# Redesigning a nanobody against CheW

The target was the chemotaxis protein CheW from Pseudomonadota.

Target sequence: MPLDTATRTPQANTSLPPDAVEGDGGQVFVTLTLADQLCGIPVLGVRDVLAEQTITRIPLAPPEIAGSLNLRGRIVTAIDLRRRLRLPPAPAGARRMSVVAEQAGELYALLVDQVAEVMRLDPAQFERNPPTLASAWAEYSQGIYRLETRLLVVLDTARLLAIGAAA

Starting nanobody, numbered sequentially along the chain: EVQLVESGGGLVQPGGSLRLSCAASGSSFIPLYQAWYRQAPGKGRELVAGIFRGGVTNYADSVKGRFTISRDNAKNTLYLQMNSLRPEDTAVYYCAFLARLPGSPPWKEYWGQGTLVTVSS

In silico complex, binder last:
């Protein structure tokens, strides 16, 4: 899917201010996968997307905390979203990516299977969680978008990070 | 503001190669995502390839193995190397940055004007 088909008119070529389109044009997501489920995280709080990084374990940390990583000289807490969502562990040797999110002035690296793309979605198409959504997903999902071929689950970043351990 | 200008489009035979460039100018900016989209006549705009700030890349299935996205941060330039071109790659190619100015909270979309690529014998 394009970054945004409804609002991607060449903005540099229009007489309209860019902010007016951005303010009215819907919400932008970084899309990713976890155990083959397509998910989205609102881009507003996202600060980076990283390929596989060396993660240093933190002894005695909760299981959802994979450890810490170094992002351009800053130590960032890494959260294992498969464990947070009670999903099966990643296959041995699988390379995982990180979405770096900011919450309350702190940075966290959310470990995900893969990052797909950046996508603008119309808030009018947003739906509440269906009743058949598994309970682990429902706890951390704000709702869904029905894309042409797939469901996209919008993750609640604040809830994912509320394990009480912001570094 | 940030302005994006594409270049490198043209007419090429099937099996040929082109390299697209997207030069960014204006204010300093912090990109989250830099990407190439394309729009064929009568079709919607589709993602071709993107690269995130941290270096993660993604490609449309139709171009994997044939196209390579890259960038030169010193020159503020995004590239798309297109090899083994096919008639179905014929489109206007646009670069787009999702970026913000230093000290400004919102990410904004910046789009170029487009450069035409025609693949025909």
């Amino acid at each position: 899917m394009p970054l945004d088909t409804a609002t991607r008119t060449p903005q540099a070529n229009t007489s309209l201010p860019p902010d007016a389109v951005e303010g009215d044009g819907g919400q932008v997501f970084v899309t990713l996968t976890l155990a083959d489920q397509l998910c989205g995280i609102p881009v507003l709080g996202v600060r980076d997307v990283l390929a596989e990084q060396t993660i240093t374990r933190i002894p005695l940390a909760p299981p959802e905390i994979a450890g810490s990583l170094n992002l351009r000289g800053r130590i960032v807490t890494a959260i294992d979203l498969r464990r947070r969502l009670r999903l099966p562990p990643a296959p041995a040797g699988a390379r995982r990516m990180s979405v770096v999110a900011e919450q309350a002035g702190e940075l966290y690296a959310l470990l995900v299977d893969q990052v797909a793309e950046v996508m603008r979605l119309d808030p009018a198409q947003f739906e509440r969680n269906p009743p058949t959504l598994a309970s682990a997903w429902a706890e951390y999902s704000q709702g869904i978008y029905r894309l042409e071929t797939r469901l996209l689950v919008v993750l609640d970043t604040a809830r994912l990070l509320a394990i009480g351990a912001a570094a | 503001e940030v302005q994006l200008v594409e270049s490198g489009g043209g007419l090429v035979q099937p099996g040929g190669s082109l390299r697209l460039s997207c030069a960014a100018s204006g204010s300093s900016f912090i990109p989250l995502y830099q990407a190439w989209y394309r729009q064929a006549p009568g079709k919607g705009r589709e993602l071709v390839a993107g690269i995130f700030r941290g270096g993660v890349t993604n490609y449309a299935d139709s171009v994997k193995g044939r196209f390579t996205i890259s960038r030169d941060n010193a020159k503020n330039t995004l590239y798309l190397q297109m090899n083994s071109l096919r008639p179905e790659d014929t489109a206007v190619y646009y670069c787009a940055f999702l970026a913000r100015l230093p000290g400004s909270p919102p990410w904004k979309e910046y789009w170029g004007q487009g450069t035409l690529v025609t693949v025909s014998s």

Every structure and effect on binding described here was a computed prediction, plausible perhaps, but never measured.

## Round 1: F52W

The substitution F52W in CDR2 was predicted to bind better than the starting nanobody. F52 had rested against target V30, V49, V115 and V118. Tryptophan kept this hydrophobic cluster, reached target E117 and formed a hydrogen bond to the backbone of target A116. Its larger ring probably covered the valines more fully. This variant became the working design.

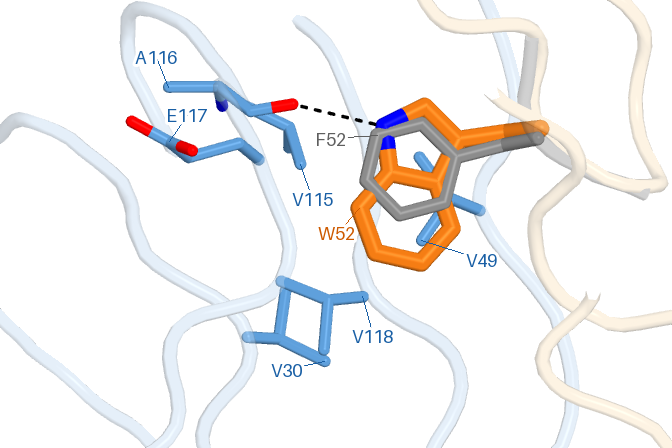
F52W beside target V30, V49 and V115 to V118, with the old side chain gray, the new one orange and target residues blue. Each close-up shows one of several predicted models, with close polar atoms joined by dashes; the text goes by what most predictions agree on, which may be fewer bonds.

## Round 2: G54S

G54S, also in CDR2, underperformed in silico. The glycine backbone had formed hydrogen bonds with target D48 and V49, and serine bonded to both while adding contact with target L50. However, the nanobody shifted: its L32 left target D48, its L47 left target E117, and its W52 lost the bond to target A116. Together, these losses may have outweighed the local gain. Glycine was retained.

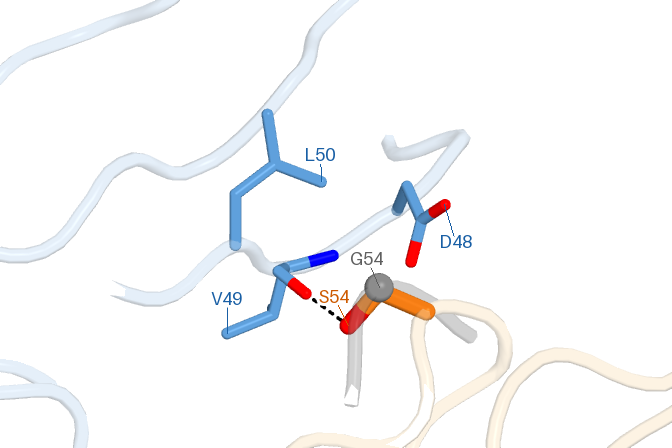
G54S with target D48, V49 and L50.

## Round 3: Y33V, N58F and W107F

Combining Y33V in CDR1, N58F in CDR2 and W107F in CDR3 put the variant far behind in the prediction. In the working design, Y33 lay against target E117 and V118, N58 bonded to the backbone of target A116, and W107 to that of target V43 and V46. The variant could not be placed reliably on CheW. Lost aromatic surface and hydrogen-bond donors were plausible causes, but no single substitution could be blamed, and none was kept.

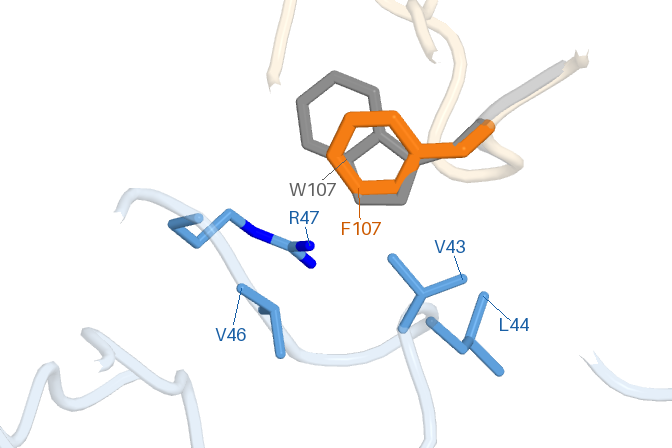
W107F near target V43, L44, V46 and R47, with the variant laid onto the earlier design's pose.

## Round 4: W52L

With W52L, the nanobody was predicted to bind far more weakly. No dependable binding arrangement emerged, so leucine's contacts were unknown. Leucine is hydrophobic but lacks the broad, flat ring that had spanned target V30, V49, V115 and V118, which suggested that hydrophobicity alone was insufficient. W52 stayed.

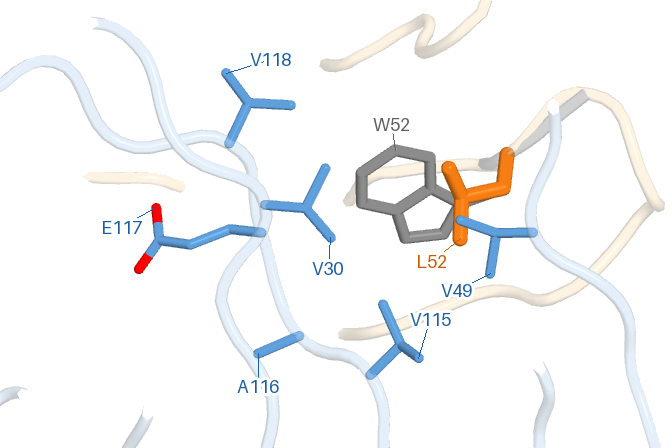
W52L laid onto the earlier design's pose, among target V30, V49 and V115 to V118.

## Round 5: W52N

W52N was far inferior by the score and was discarded. Again, the nanobody's placement was uncertain. Asparagine can donate a hydrogen bond, as tryptophan had to target A116, but its small polar amide is a poor partner for valines. Taken together, the residues tried at this position pointed to a need for a large aromatic surface.

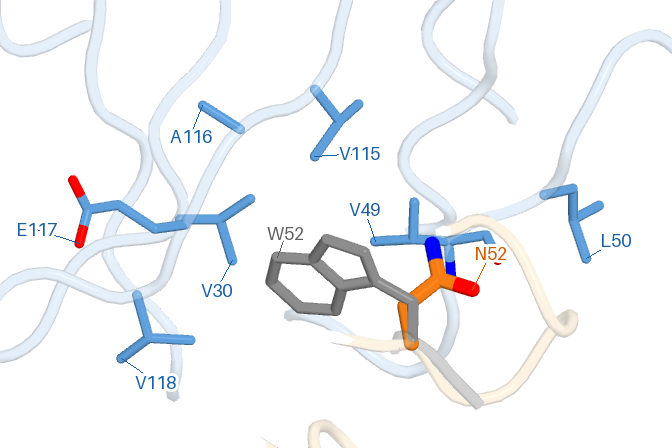
W52N laid onto the earlier design's pose, with target V30, V49, L50 and V115 to V118.

## Round 6: R53E

The CDR2 charge reversal R53E came out far behind in the prediction. Arginine had bonded to the backbone of target R47 and leaned on target D48, despite the nearby positive charge of target R72. Glutamate gave no trustworthy model of the complex. Its side chain cannot donate a hydrogen bond and may have been repelled by D48, outweighing any attraction to R72. The working design kept R53.

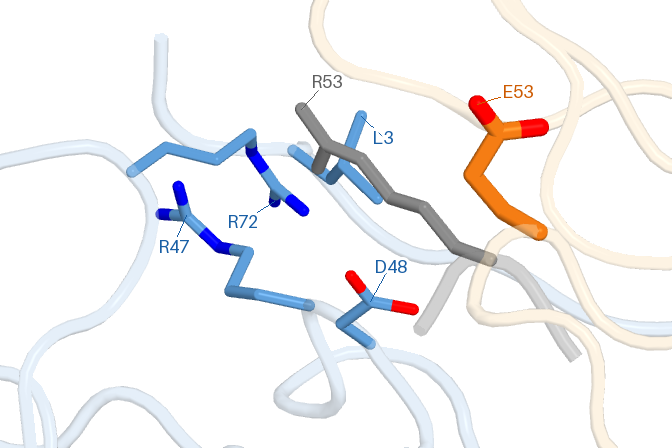
R53E with target L3, R47, D48 and R72.

## Round 7: Y33W

Y33W in CDR1 outperformed the working design in silico and was carried forward alongside W52. Tryptophan met the same target residues as tyrosine, E117 and V118. As the complex adjusted, binder W52 settled against target A116, while binder N58 lost its bond to that residue's backbone. The wider ring may have fitted the surface more closely, although its unchanged partners left the reason unclear.

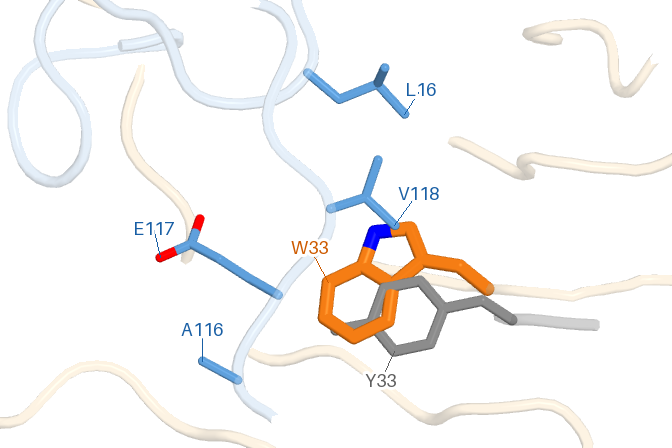
Y33W beside target L16, A116, E117 and V118.

## Round 8: G54S

G54S, now tested in the presence of W33, was predicted to bind worse and was not adopted. Like glycine, serine formed hydrogen bonds with target D48 and V49. Binder N58 regained its bond to target A116, but binder W52 lost both its bond and its packing there, and binder V56 parted from target V49. As in round 2, the cost seemed to come from movement of the surrounding loop.

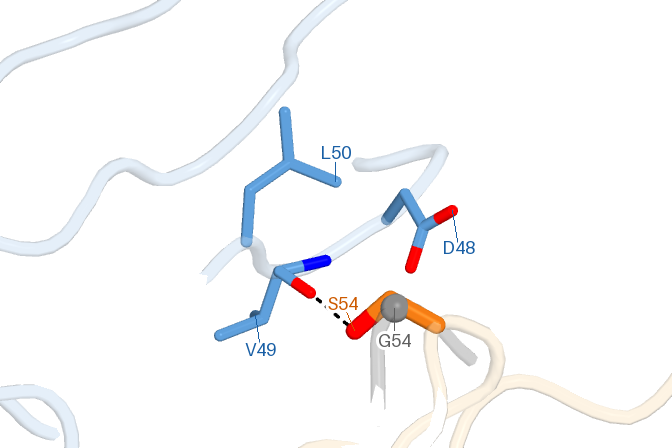
G54S in the W33 design, with target D48, V49 and L50.

## Round 9: L98F

The CDR3 substitution L98F proved inferior by the score. Leucine had touched target V43 and V118. Phenylalanine kept both and reached target V28, while binder N58 recovered its bond to target A116. These contacts did not explain the decline, though the rigid ring may have been too bulky for the site. Leucine remained.

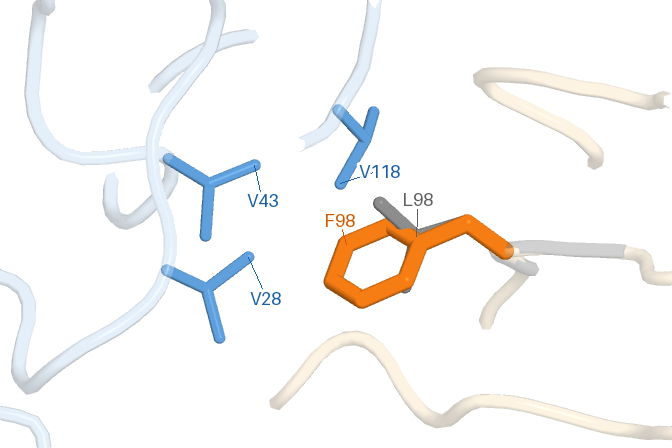
L98F with target V28, V43 and V118, with the old binder laid onto the new pose.

## Round 10: L32M, R53F and V56I

Together, L32M in CDR1 and R53F and V56I in CDR2 underperformed by a wide margin in silico, and all were dropped. The nanobody adopted a different orientation. M32 kept target V46 but lost target D48. F53 only grazed D48, giving up arginine's salt bridge there and its bond to the backbone of target R47. I56 retained target A51 and M97 but lost V49 and L50. The hold on this target strand appeared to have loosened, though the individual effects could not be separated.

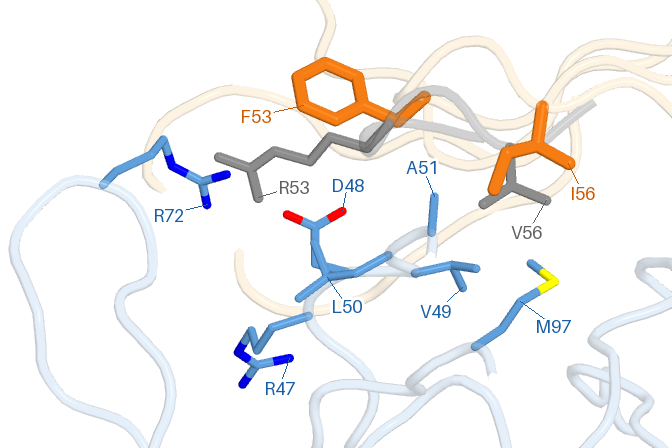
V56I and R53F with target R47 to A51, R72 and M97.

## Round 11: W107R

W107R in CDR3 was predicted to bind much more weakly. Arginine preserved tryptophan's hydrogen bonds to the backbone of target V43 and V46 and also bonded to target L44. However, it lost the packing against V43 and brought a positive charge near target R47. Binder W52 also lost contact with target A116, although binder N58 gained bonds to target V115 and A116. Added hydrogen bonds apparently could not offset lost packing and charge repulsion, so W107 stayed.

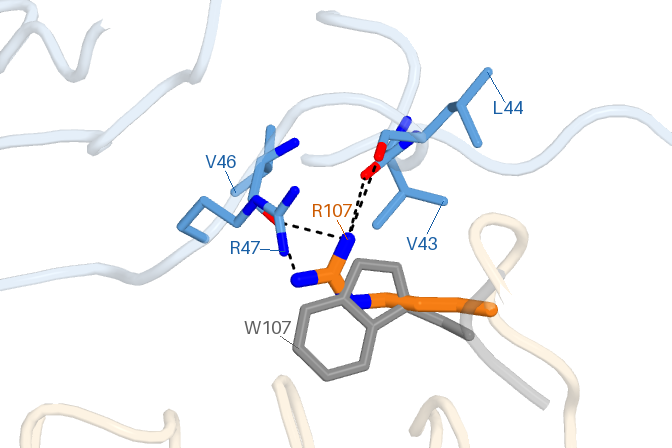
W107R beside target V43, L44, V46 and R47.

## Round 12: R53G

R53G came out behind in the prediction and was set aside. Glycine hardly reached target D48, and both the salt bridge to it and the bond to the backbone of target R47 disappeared. Binder V56 also slipped from target V49. Arginine's interactions thus seemed worth more than relief from its repulsion with target R72.

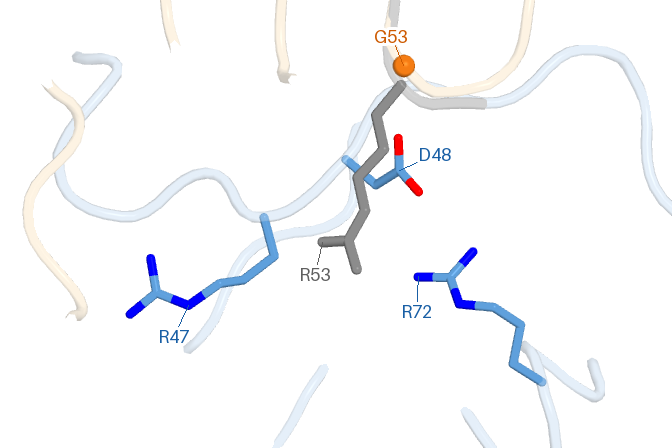
R53G with target R47, D48 and R72.

## Round 13: W107F

On its own, W107F was predicted to bind worse. Phenylalanine merely brushed target V43, L44, V46 and R47 and, lacking the indole NH, lost the bonds to their backbone. Read with round 11, this suggested that the target loop favored a hydrogen-bond donor and a nonpolar face in one side chain. Tryptophan offered both and was retained.

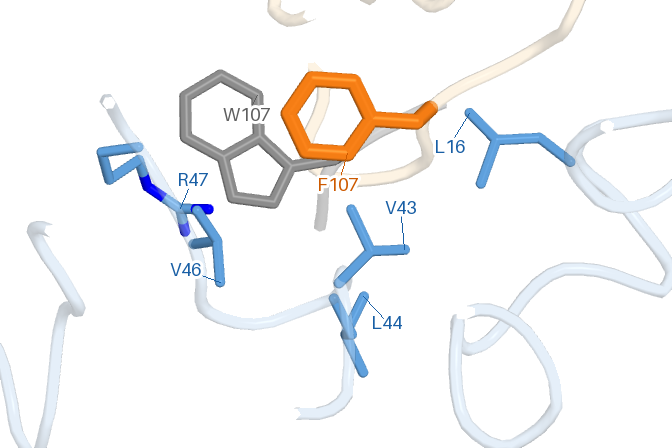
W107F with target L16, V43, L44, V46 and R47.

## Round 14: P31A, G54S and L98T

The combination of P31A in CDR1, G54S in CDR2 and L98T in CDR3 was predicted to bind more tightly and became the working design. Position 31 made no lasting target contact before or after. S54 maintained hydrogen bonds with target D48 and V49, and T98 kept target V118 while releasing V43.

Elsewhere, binder framework residue Y37 gained hydrogen bonds to target E117 and the backbone of target V118. Binder N58 replaced W52 at target A116, and binder V56 lost target V49. The smaller T98 may have let Y37 approach, or removing proline may have relaxed CDR1. Since G54S alone had underperformed, the gain presumably depended on one or both of its companions, but neither was tested separately.

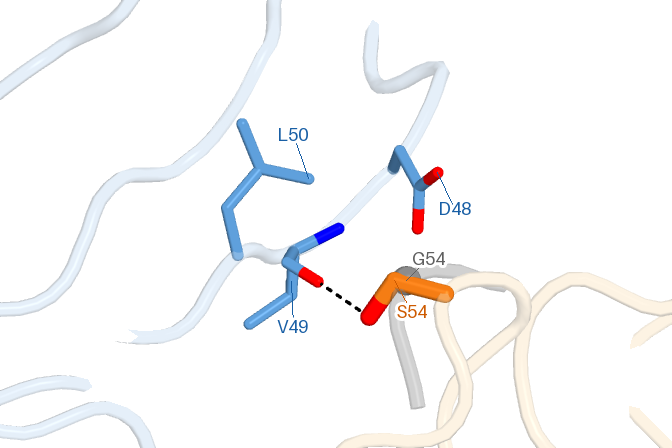
G54S in the combined variant, with target D48, V49 and L50.

## Round 15: E109R

E109R in CDR3 came out about level in the prediction. Glutamate had formed a salt bridge with target R120. Arginine instead paired with target E22 and touched target V28, while lying close to the like charge of R120. The gains and losses appeared to cancel, and the working design kept E109.

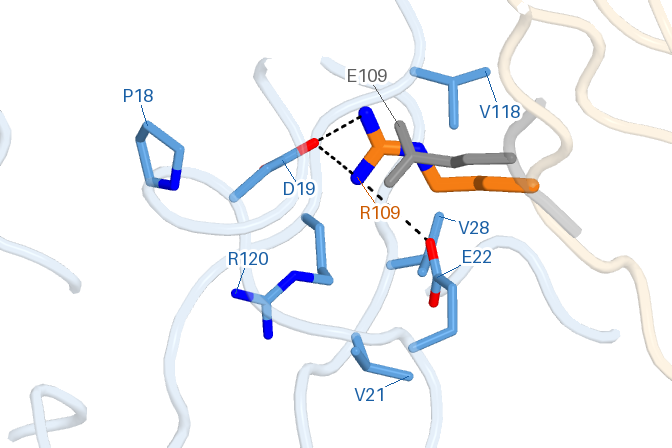
E109R among target P18, D19, V21, E22, V28, V118 and R120.

## Round 16: S54Y

S54Y underperformed in silico. Tyrosine lay against target D48, L50 and R72 and formed a hydrogen bond to R72, but serine's bonds to target D48 and V49 were gone. Binder R53 gained a salt bridge to D48 while losing its packing there and its bond to target R47. The bulky ring probably pushed CDR2 away from the target strand. Serine was kept.

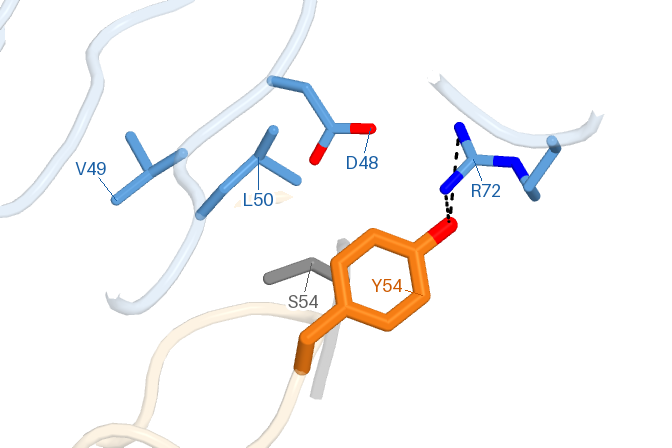
S54Y with target D48, V49, L50 and R72.

## The final design and what CheW favored

The best design, from round 14, carried P31A, Y33W, F52W, G54S and L98T. It was predicted to bind far better than the starting nanobody, and its interface was modelled with confidence.

Final sequence: EVQLVESGGGLVQPGGSLRLSCAASGSSFIALWQAWYRQAPGKGRELVAGIWRSGVTNYADSVKGRFTISRDNAKNTLYLQMNSLRPEDTAVYYCAFTARLPGSPPWKEYWGQGTLVTVSS

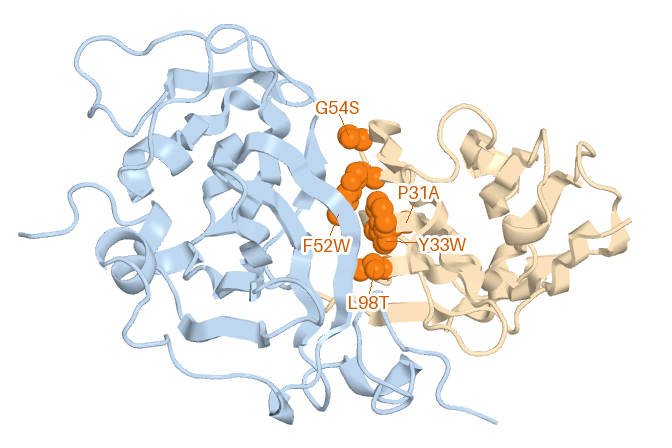
The whole final complex, with the target pale blue, the binder pale orange and side chains that differ from the start as orange spheres.

The predictions favored tryptophan at three binder positions: W52 over target V30, V49, V115 and V118, W33 against target E117 and V118, and W107 at the target loop containing V43 and V46, where it combined packing with backbone hydrogen bonds.

Polar contacts surrounded these rings. Binder R53 and S54 followed the target strand from R47 to V49, while binder N58 and Y37 bonded to the stretch from A116 to V118. Position 53 did best with arginine and position 54 with a small residue, though serine came out ahead only together with A31 and T98. Position 109 tolerated either charge, each finding a salt-bridge partner.

The predictions argued against smaller, nonaromatic residues at binder position 52, glutamate or glycine at 53, bulky rings at 54 or 98, and replacements at 107 that supplied only a ring or only hydrogen bonds.